The target is a bacterial YbaK/aminoacyl-tRNA synthetase-associated domain-containing protein. Its site combines hydrophobic side chains, exposed loop backbone and charged residues, and the binder is a 70-residue minibinder.

Target sequence: MFYVSEIKRTAPETFSTPLQKKVYETLDKLGIPFERVDTDPGITMEDCRNINAGLGGRIVKSIFLCNRQQTKFYLYVTRDDKPFVTKDFGQALGIPRVSFASAEKLLEIAGTEHGATTVLSACLDSAKEVTFVIDKEVLEGEWYCCTDGTAGCFVKIKVSDLLDKYLPACGHTPILI

Starting binder: GMSAEEYLRMRREVVAEMKELLPILLRRMRRRGYSEEQVQRMYDRYMQSLSQPFDQFEARDQLRRDVRRM

Predicted structure:
């Protein structure tokens, strides 16, 4: 049976990655309340629905992108059910079509792996030059739900805390499209 | 549920298989006369699945089917 924990309002007792540790340190430093669940690793859309139900929200889709020269990186957040097309993203930003960043660059810059891409990587010094781009539809509700950078832990914070506290404190102003 | 170690192994296998199969699919699409825009849309479809914690396994299965059909 796929496991989802009860809601927890404290950081994990141990951290799987440097990113996960930095995320909770940043949330604590900024006084941002959060809810999280620990889970088995998700494989299916049913697993995703179970995590959403346990967390009380809907996990976003996050995509790590770059220009063709691999000198500029973007982290794009959209709805999980919204198709992504690189040409449309480029047009919305007024830039040439982007490429998907490699797993190696995702780890180096954003501190995580495919399947655990997260806007919360903004807290890393390595991500200081990343342009964060957020689909406005994701921001329409009160709550923002995403991975904490791991495959087995998902977090919920207020949209206002993400936009007004977390991202600015990390030195980022997202582009809204 | 599955152990963390088993999950990581399965994920690595899925990613490796998709890296092998996707170029094959795209090459076959070009040979059948699909436009570069159509090829790019197929590439985008599969590559965005790697960003989702839940989509990559189903995407790998679909990619296998698409390669067989093409």
């Amino acid at each position: 049976m796929f496991y989802v924990s009860e809601i927890k309002r404290t950081a994990p007792e141990t951290f799987s990655t440097p990113l996960q540790k930095k995320v909770y340190e940043t949330l604590d430093k900024l006084g941002i309340p959060f809810e999280r669940v620990d889970t088995d690793p998700g494989i299916t859309m049913e697993d995703c629905r179970n995590i959403n139900a346990g967390l009380g929200g809907r996990i976003v889709k996050s995509i790590f992108l770059c220009n063709r020269q691999q000198t500029k990186f973007y982290l794009y957040v959209t709805r999980d059910d919204k198709p992504f097309v690189t040409k449309d993203f480029g047009q919305a930003l007024g830039i040439p079509r982007v490429s998907f960043a490699s797993a190696e660059k995702l780890l180096e810059i954003a501190g995580t792996e495919h399947g655990a891409t997260t806007v919360l990587s903004a807290c890393l010094d390595s991500a200081k030059e990343v342009t964060f781009v957020i689909d406005k539809e994701v921001l329409e509700g009160e709550w923002y739900c995403c991975t904490d950078g791991t495959a087995g832990c998902f977090v919920k914070i207020k949209v206002s805390d993400l936009l007004d506290k977390y991202l600015p404190a990390c030195g980022h102003t997202p582009i809204l499209i | 549920g599955m152990s963390a170690e088993e999950y990581l192994r399965m994920r690595r296998e899925v990613v490796a298989e998709m890296k092998e199969l996707l170029p094959i699919l795209l090459r076959r699409m070009r040979r059948r006369g699909y436009s570069e825009e159509q090829v790019q849309r197929m590439y985008d479809r599969y590559m965005q699945s790697l960003s989702q914690p839940f989509d990559q396994f189903e995407a790998r299965d679909q990619l296998r089917r698409d390669v067989r059909r093409m």

All structures and changes in binding here come from computation, not measurement. Each variant mutates the incumbent, the best binder so far.

Q: Glutamine 52 lies against target Lys61, and phenylalanine 54 sits among target Gly42, Cys48, Ile51, Ile59 and Phe154. Does changing these loop residues to arginine and tyrosine, respectively, do anything to binding?

A: Yes, it weakens predicted binding, and the start remains the incumbent. Arg52 forms a salt bridge with target Asp80, but Tyr54 loses target Ile51, Ile59 and Phe154. Its hydroxyl may suit that hydrophobic pocket poorly.

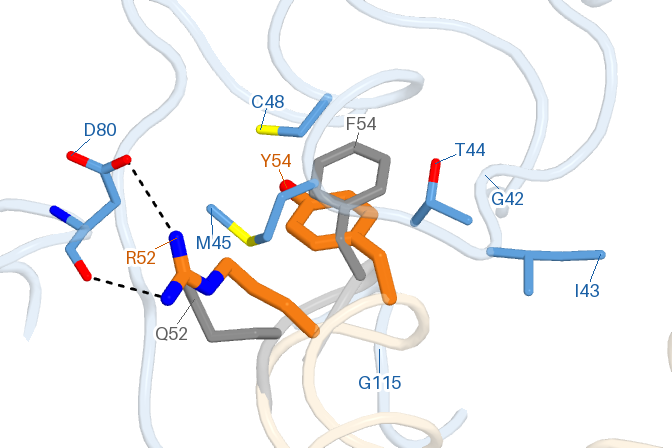
Glutamine 52 to arginine and phenylalanine 54 to tyrosine, with old side chains gray, new ones orange and target residues, including Cys48 and Asp80, blue. Throughout, dashed lines are the polar contacts of just the one model drawn; the discussion ignores those that don't recur across predictions.

Q: Glutamate 37 in helix 2 pairs with target Lys87, and phenylalanine 57 in helix 3 touches target Ile43. Sort glutamate 37 to aspartate plus phenylalanine 57 to alanine: stronger binder, weaker binder, or no change?

A: A stronger predicted binder, and the new incumbent. Asp37 keeps the salt bridge, Ala57 mostly releases target Ile43, and binder Asp55 reaches target Met45. Removing the ring may let the loop settle, though neither mutation is isolated.

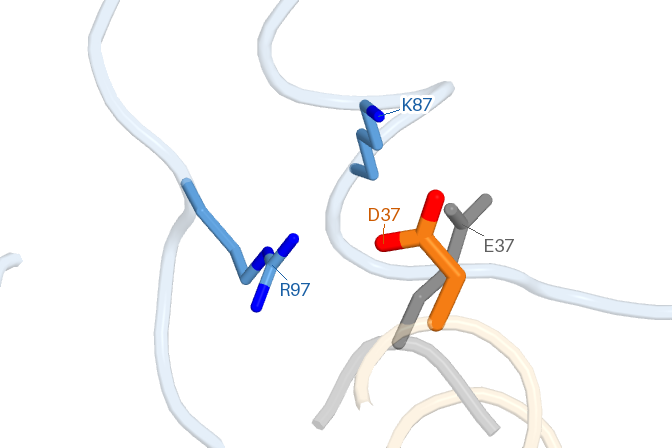
Glutamate 37 to aspartate, with target Lys87 and Arg97.

Q: Tyrosine 7 in helix 1 rests on target Pro41 and Ile43, and glutamine 40 in helix 2 hydrogen-bonds to target Arg97. Does tyrosine 7 to tryptophan plus glutamine 40 to leucine cost any binding?

A: No cost; predicted binding holds, and the incumbent stays. Trp7 adds target Ala151, while Leu40 touches the arginine without a hydrogen bond. Gain and loss may cancel.

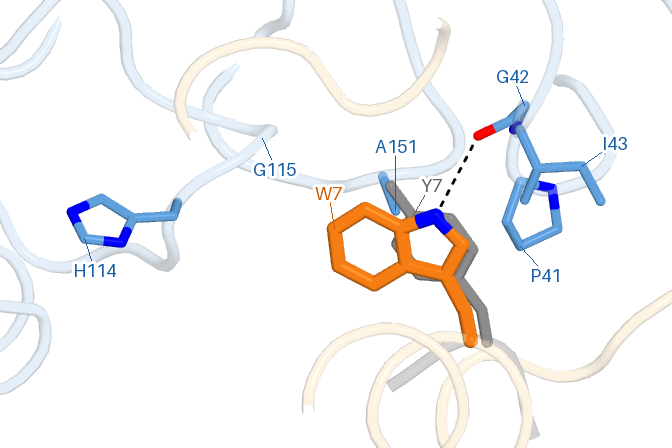
Tyrosine 7 to tryptophan, with target Pro41, Ile43 and Ala151.

Q: In helix 2, tyrosine 43 leans on target Phe100, and leucine 50 grazes target His114 and Gly115. Does tyrosine 43 to proline plus leucine 50 to histidine affect binding at all?

A: Yes, it greatly weakens predicted binding. His50 engages both target loop residues, but Pro43 scarcely reaches target Phe100. Proline, lacking a backbone NH, probably also disturbs the helix.

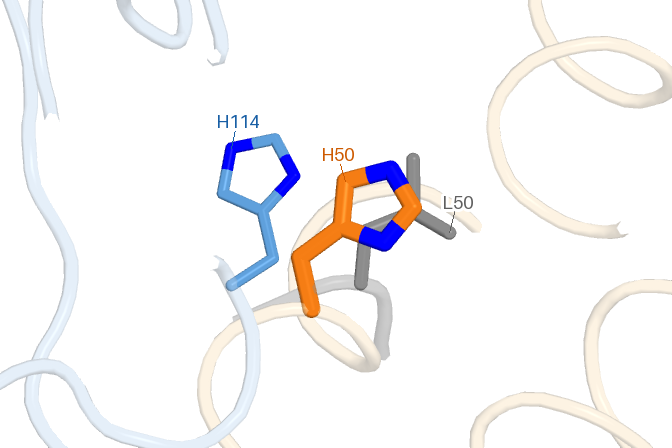
Leucine 50 to histidine, with target His114.

Q: Tyrosine 7 covers target Pro41 and Ile43, and glutamine 48 in helix 2 hydrogen-bonds to target Lys61 and the Phe84 backbone. Where does tyrosine 7 to glutamate plus glutamine 48 to serine belong: stronger, weaker, or unchanged?

A: Weaker, by prediction. Glu7 loses target Ile43, and Ser48 loses the hydrogen bonds. Serine is probably too short, and a charge may be unwelcome on the nonpolar patch.

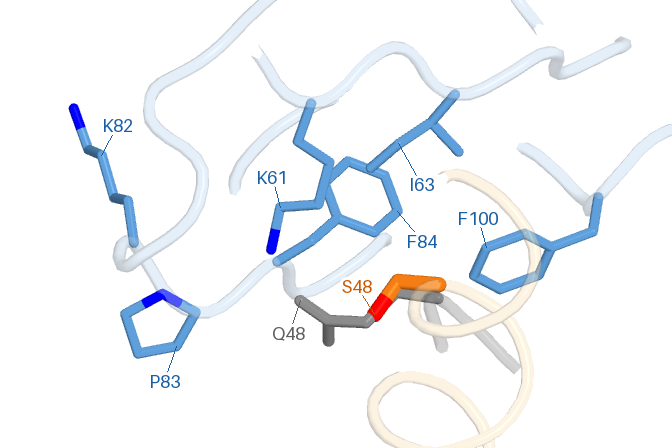
Glutamine 48 to serine, with target Lys61, Phe84 and Phe100.

Q: Tyrosine 43 and methionine 47, a helical turn apart, both touch target Phe100. Is there a cost to tyrosine 43 to arginine plus methionine 47 to leucine?

A: Yes, predicted binding falls. Leu47 keeps the contact, but Arg43 nearly loses it. As with proline, the loss of aromatic packing may contribute.

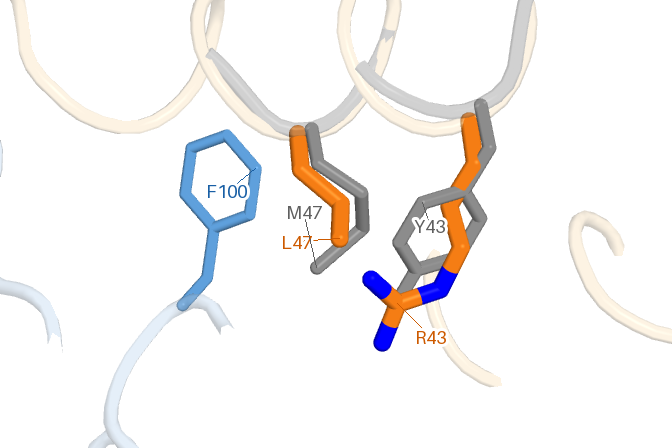
Tyrosine 43 to arginine and methionine 47 to leucine, with target Phe100.

Q: In helix 1, alanine 4 brushes target Pro41, and arginine 11 brushes target His114 and Gly115. Does alanine 4 to lysine plus arginine 11 to aspartate do anything to binding?

A: Yes, it weakens modelled binding. Lys4 makes only glancing contact, while Asp11 lies near target Glu113, where the like charges probably repel.

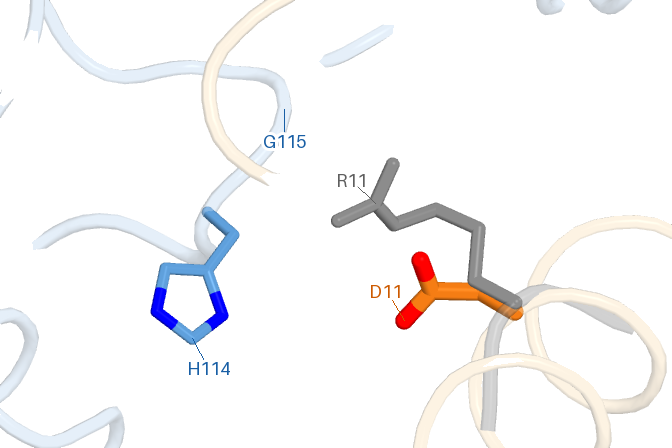
Arginine 11 to aspartate, with target His114 and Gly115.

Q: Methionine 10 in helix 1 touches target Ile43, and glutamine 52 touches target Lys61. Sort methionine 10 to leucine plus glutamine 52 to tryptophan: stronger binder, weaker binder, or no change?

A: A far stronger predicted binder, which becomes the incumbent. Leu10 keeps the same partner, while Trp52 spreads across target Met45, Cys48, Ile59, Lys61 and Asp80. The broad indole plausibly buries surface that glutamine leaves open, although Leu10 may also contribute.

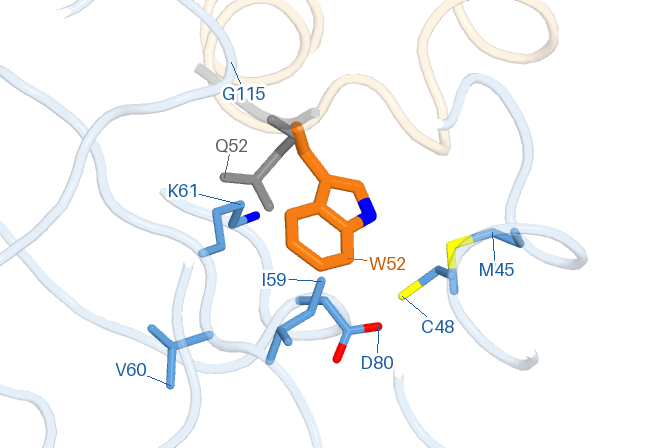
Glutamine 52 to tryptophan, with target Met45, Cys48, Ile59, Lys61 and Asp80.

Q: Tryptophan 52 covers that patch, and glutamine 48 hydrogen-bonds to target Lys61 and Phe84. Does glutamine 48 to tryptophan plus tryptophan 52 to leucine cost us anything?

A: Yes, much predicted binding is lost. Trp48 reaches target Ile63 and Thr78 but gives up the hydrogen bonds, and Leu52 retains only target Lys61. The new ring apparently cannot repay these losses.

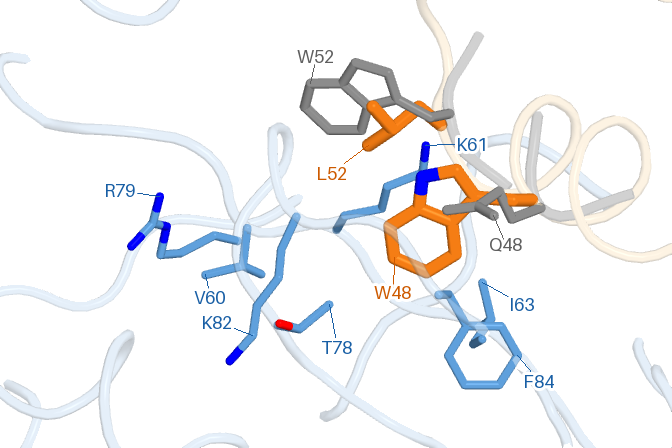
Glutamine 48 to tryptophan and tryptophan 52 to leucine, with target Lys61, Ile63, Thr78 and Phe84.

Q: Glutamine 48 makes those same hydrogen bonds, and serine 51, a turn along, touches target Ile63. Does glutamine 48 to lysine plus serine 51 to alanine alter binding?

A: Yes, it weakens computed binding. Lys48 keeps only target Phe100, and Ala51 merely skims target Ile63. Unlike an amide, a charged lysine side chain cannot accept a hydrogen bond from target Lys61, and may repel it.

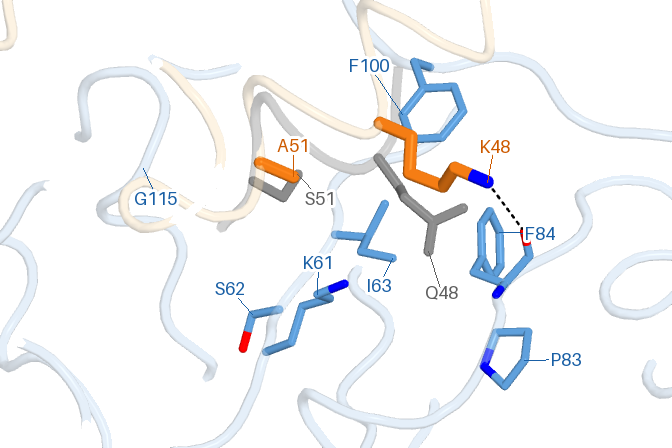
Glutamine 48 to lysine and serine 51 to alanine, with target Lys61, Ile63 and Phe100.

Q: Glutamine 40 touches target Arg97, and phenylalanine 54 fills the pocket while bonding backbone to backbone with target Met45. Which bin takes glutamine 40 to glutamate plus phenylalanine 54 to proline: stronger, weaker, or unchanged?

A: Far weaker, by prediction. Glu40 gains a salt bridge to the arginine, but Pro54 loses the backbone bond and target Ile51, Ile59 and Phe154. Vacating the pocket probably outweighs the added charge pair.

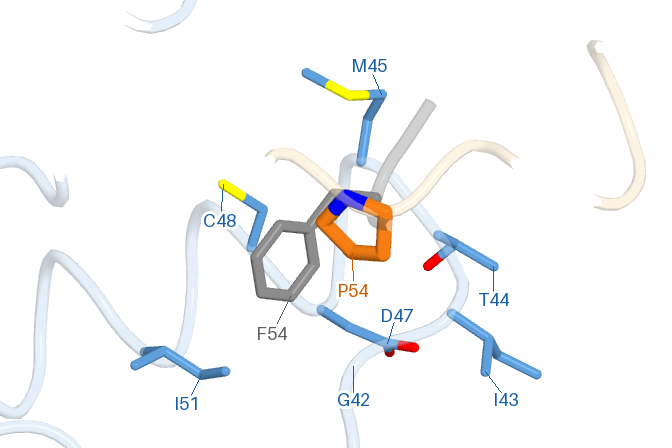
Phenylalanine 54 to proline, with target Gly42, Ile43, Met45 and Cys48.

Q: Proline 53 rests on target Gly115, beside phenylalanine 54 in its pocket. Does proline 53 to serine plus phenylalanine 54 to isoleucine cost any binding?

A: Yes, predicted binding drops sharply. Ser53 makes only faint contact, and Ile54 keeps the backbone bond but otherwise meets only target Cys48. Isoleucine seems too short, and serine may loosen the loop.

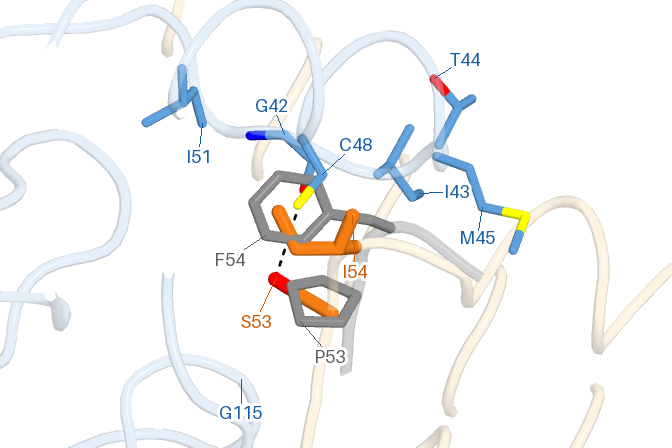
Proline 53 to serine and phenylalanine 54 to isoleucine, with target Met45, Cys48, Ile51 and Gly115.

Q: Tryptophan 52 and phenylalanine 54 share target Met45, Cys48 and Ile59. Does tryptophan 52 to leucine plus phenylalanine 54 to methionine do anything to binding?

A: Yes, it greatly weakens modelled binding. Met54 preserves most pocket contacts, whereas Leu52 again holds only target Lys61. That points toward the missing indole, without clearing methionine.

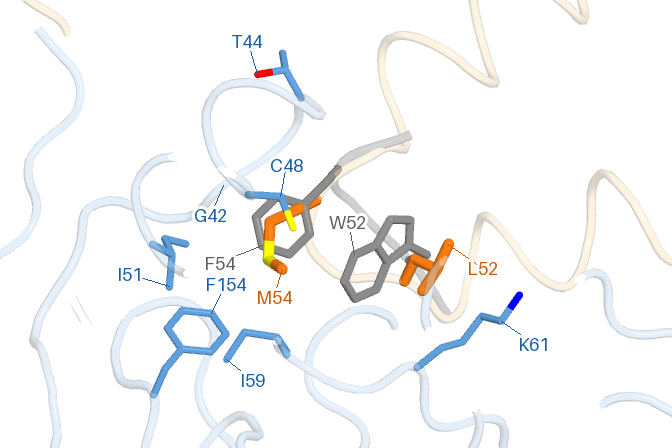
Tryptophan 52 to leucine and phenylalanine 54 to methionine, with target Cys48, Ile59, Lys61 and Phe154.

Q: In helix 1, leucine 8 touches target Pro41, and leucine 10 touches target Ile43. Sort the mutation of both to alanine: stronger binder, weaker binder, or no change?

A: No appreciable predicted change, so the incumbent stays. Neither alanine holds a steady contact. These positions may be peripheral, or new contacts, such as binder Met2 with target Ile43, may compensate.

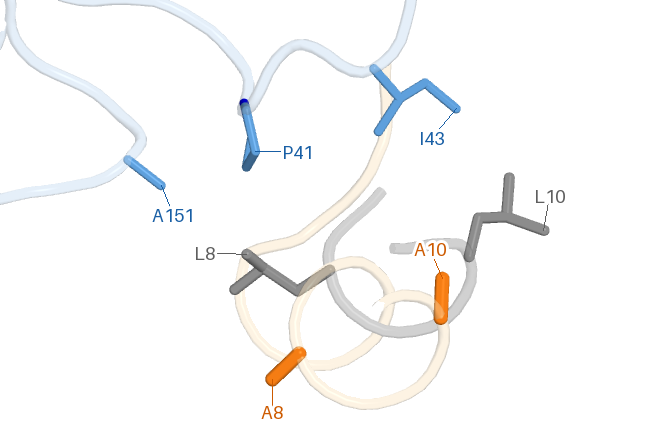
Leucines 8 and 10 to alanine, with target Pro41, Ile43 and Ala151.

Q: Aspartate 37 pairs with target Lys87, while leucine 50 touches target His114 and bonds backbone to backbone with target Gly115. Is there a cost to aspartate 37 to glutamate plus leucine 50 to phenylalanine?

A: No cost; computed binding holds, and the incumbent is kept. Phe50 preserves leucine's contacts, while Glu37 loses the salt bridge, suggesting that this pair contributes little.

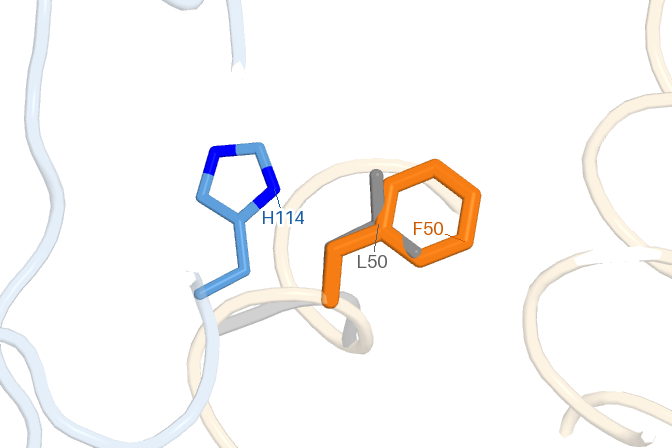
Leucine 50 to phenylalanine, with target His114.

Q: Leucine 50 meets target His114 and Gly115, and tryptophan 52 covers the patch around target Ile59. Does leucine 50 to isoleucine plus tryptophan 52 to leucine affect binding?

A: Yes, it severely weakens predicted binding. Ile50 loses the backbone bond, and Leu52 keeps only target Lys61. Every Leu52 variant fares much worse, which implicates the lost tryptophan, although each carries another mutation.

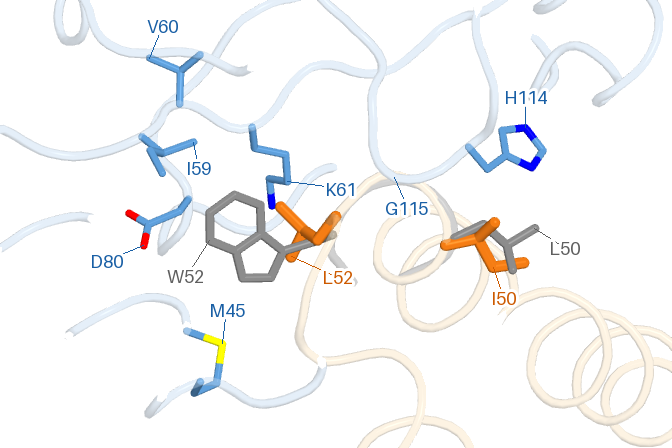
Leucine 50 to isoleucine and tryptophan 52 to leucine, with target Ile59, Lys61, His114 and Gly115.

The best design overall carries methionine 10 to leucine, glutamate 37 to aspartate, glutamine 52 to tryptophan and phenylalanine 57 to alanine. It is predicted to bind far better than the start.

Final binder: GMSAEEYLRLRREVVAEMKELLPILLRRMRRRGYSEDQVQRMYDRYMQSLSWPFDQAEARDQLRRDVRRM

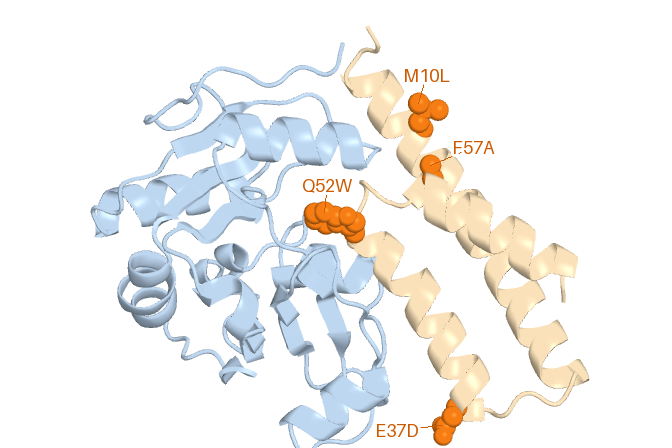
The final complex, with the target pale blue, the binder pale orange and side chains that differ from the start as orange spheres.

As far as paired mutations can show, the predictions favor a binder loop with large aromatics: Trp52 across target Met45, Cys48 and Ile59, and Phe54 reaching target Ile51 and Phe154, with Pro53 between them. In helix 2 they favor an amide at 48 for target Lys61 and the Phe84 backbone, and an aromatic at 43 against target Phe100. Binder Asp44 hydrogen-bonds to target Thr86, but its importance is untested.

Binder positions 8, 10, 37 and 40 look more forgiving, while 7 accepts tyrosine or tryptophan and 50 accepts leucine or phenylalanine. The predictions disfavor smaller side chains at 52 or 54, a hydroxyl in the pocket, proline within helix 2, and acidic residues at 7 or 11.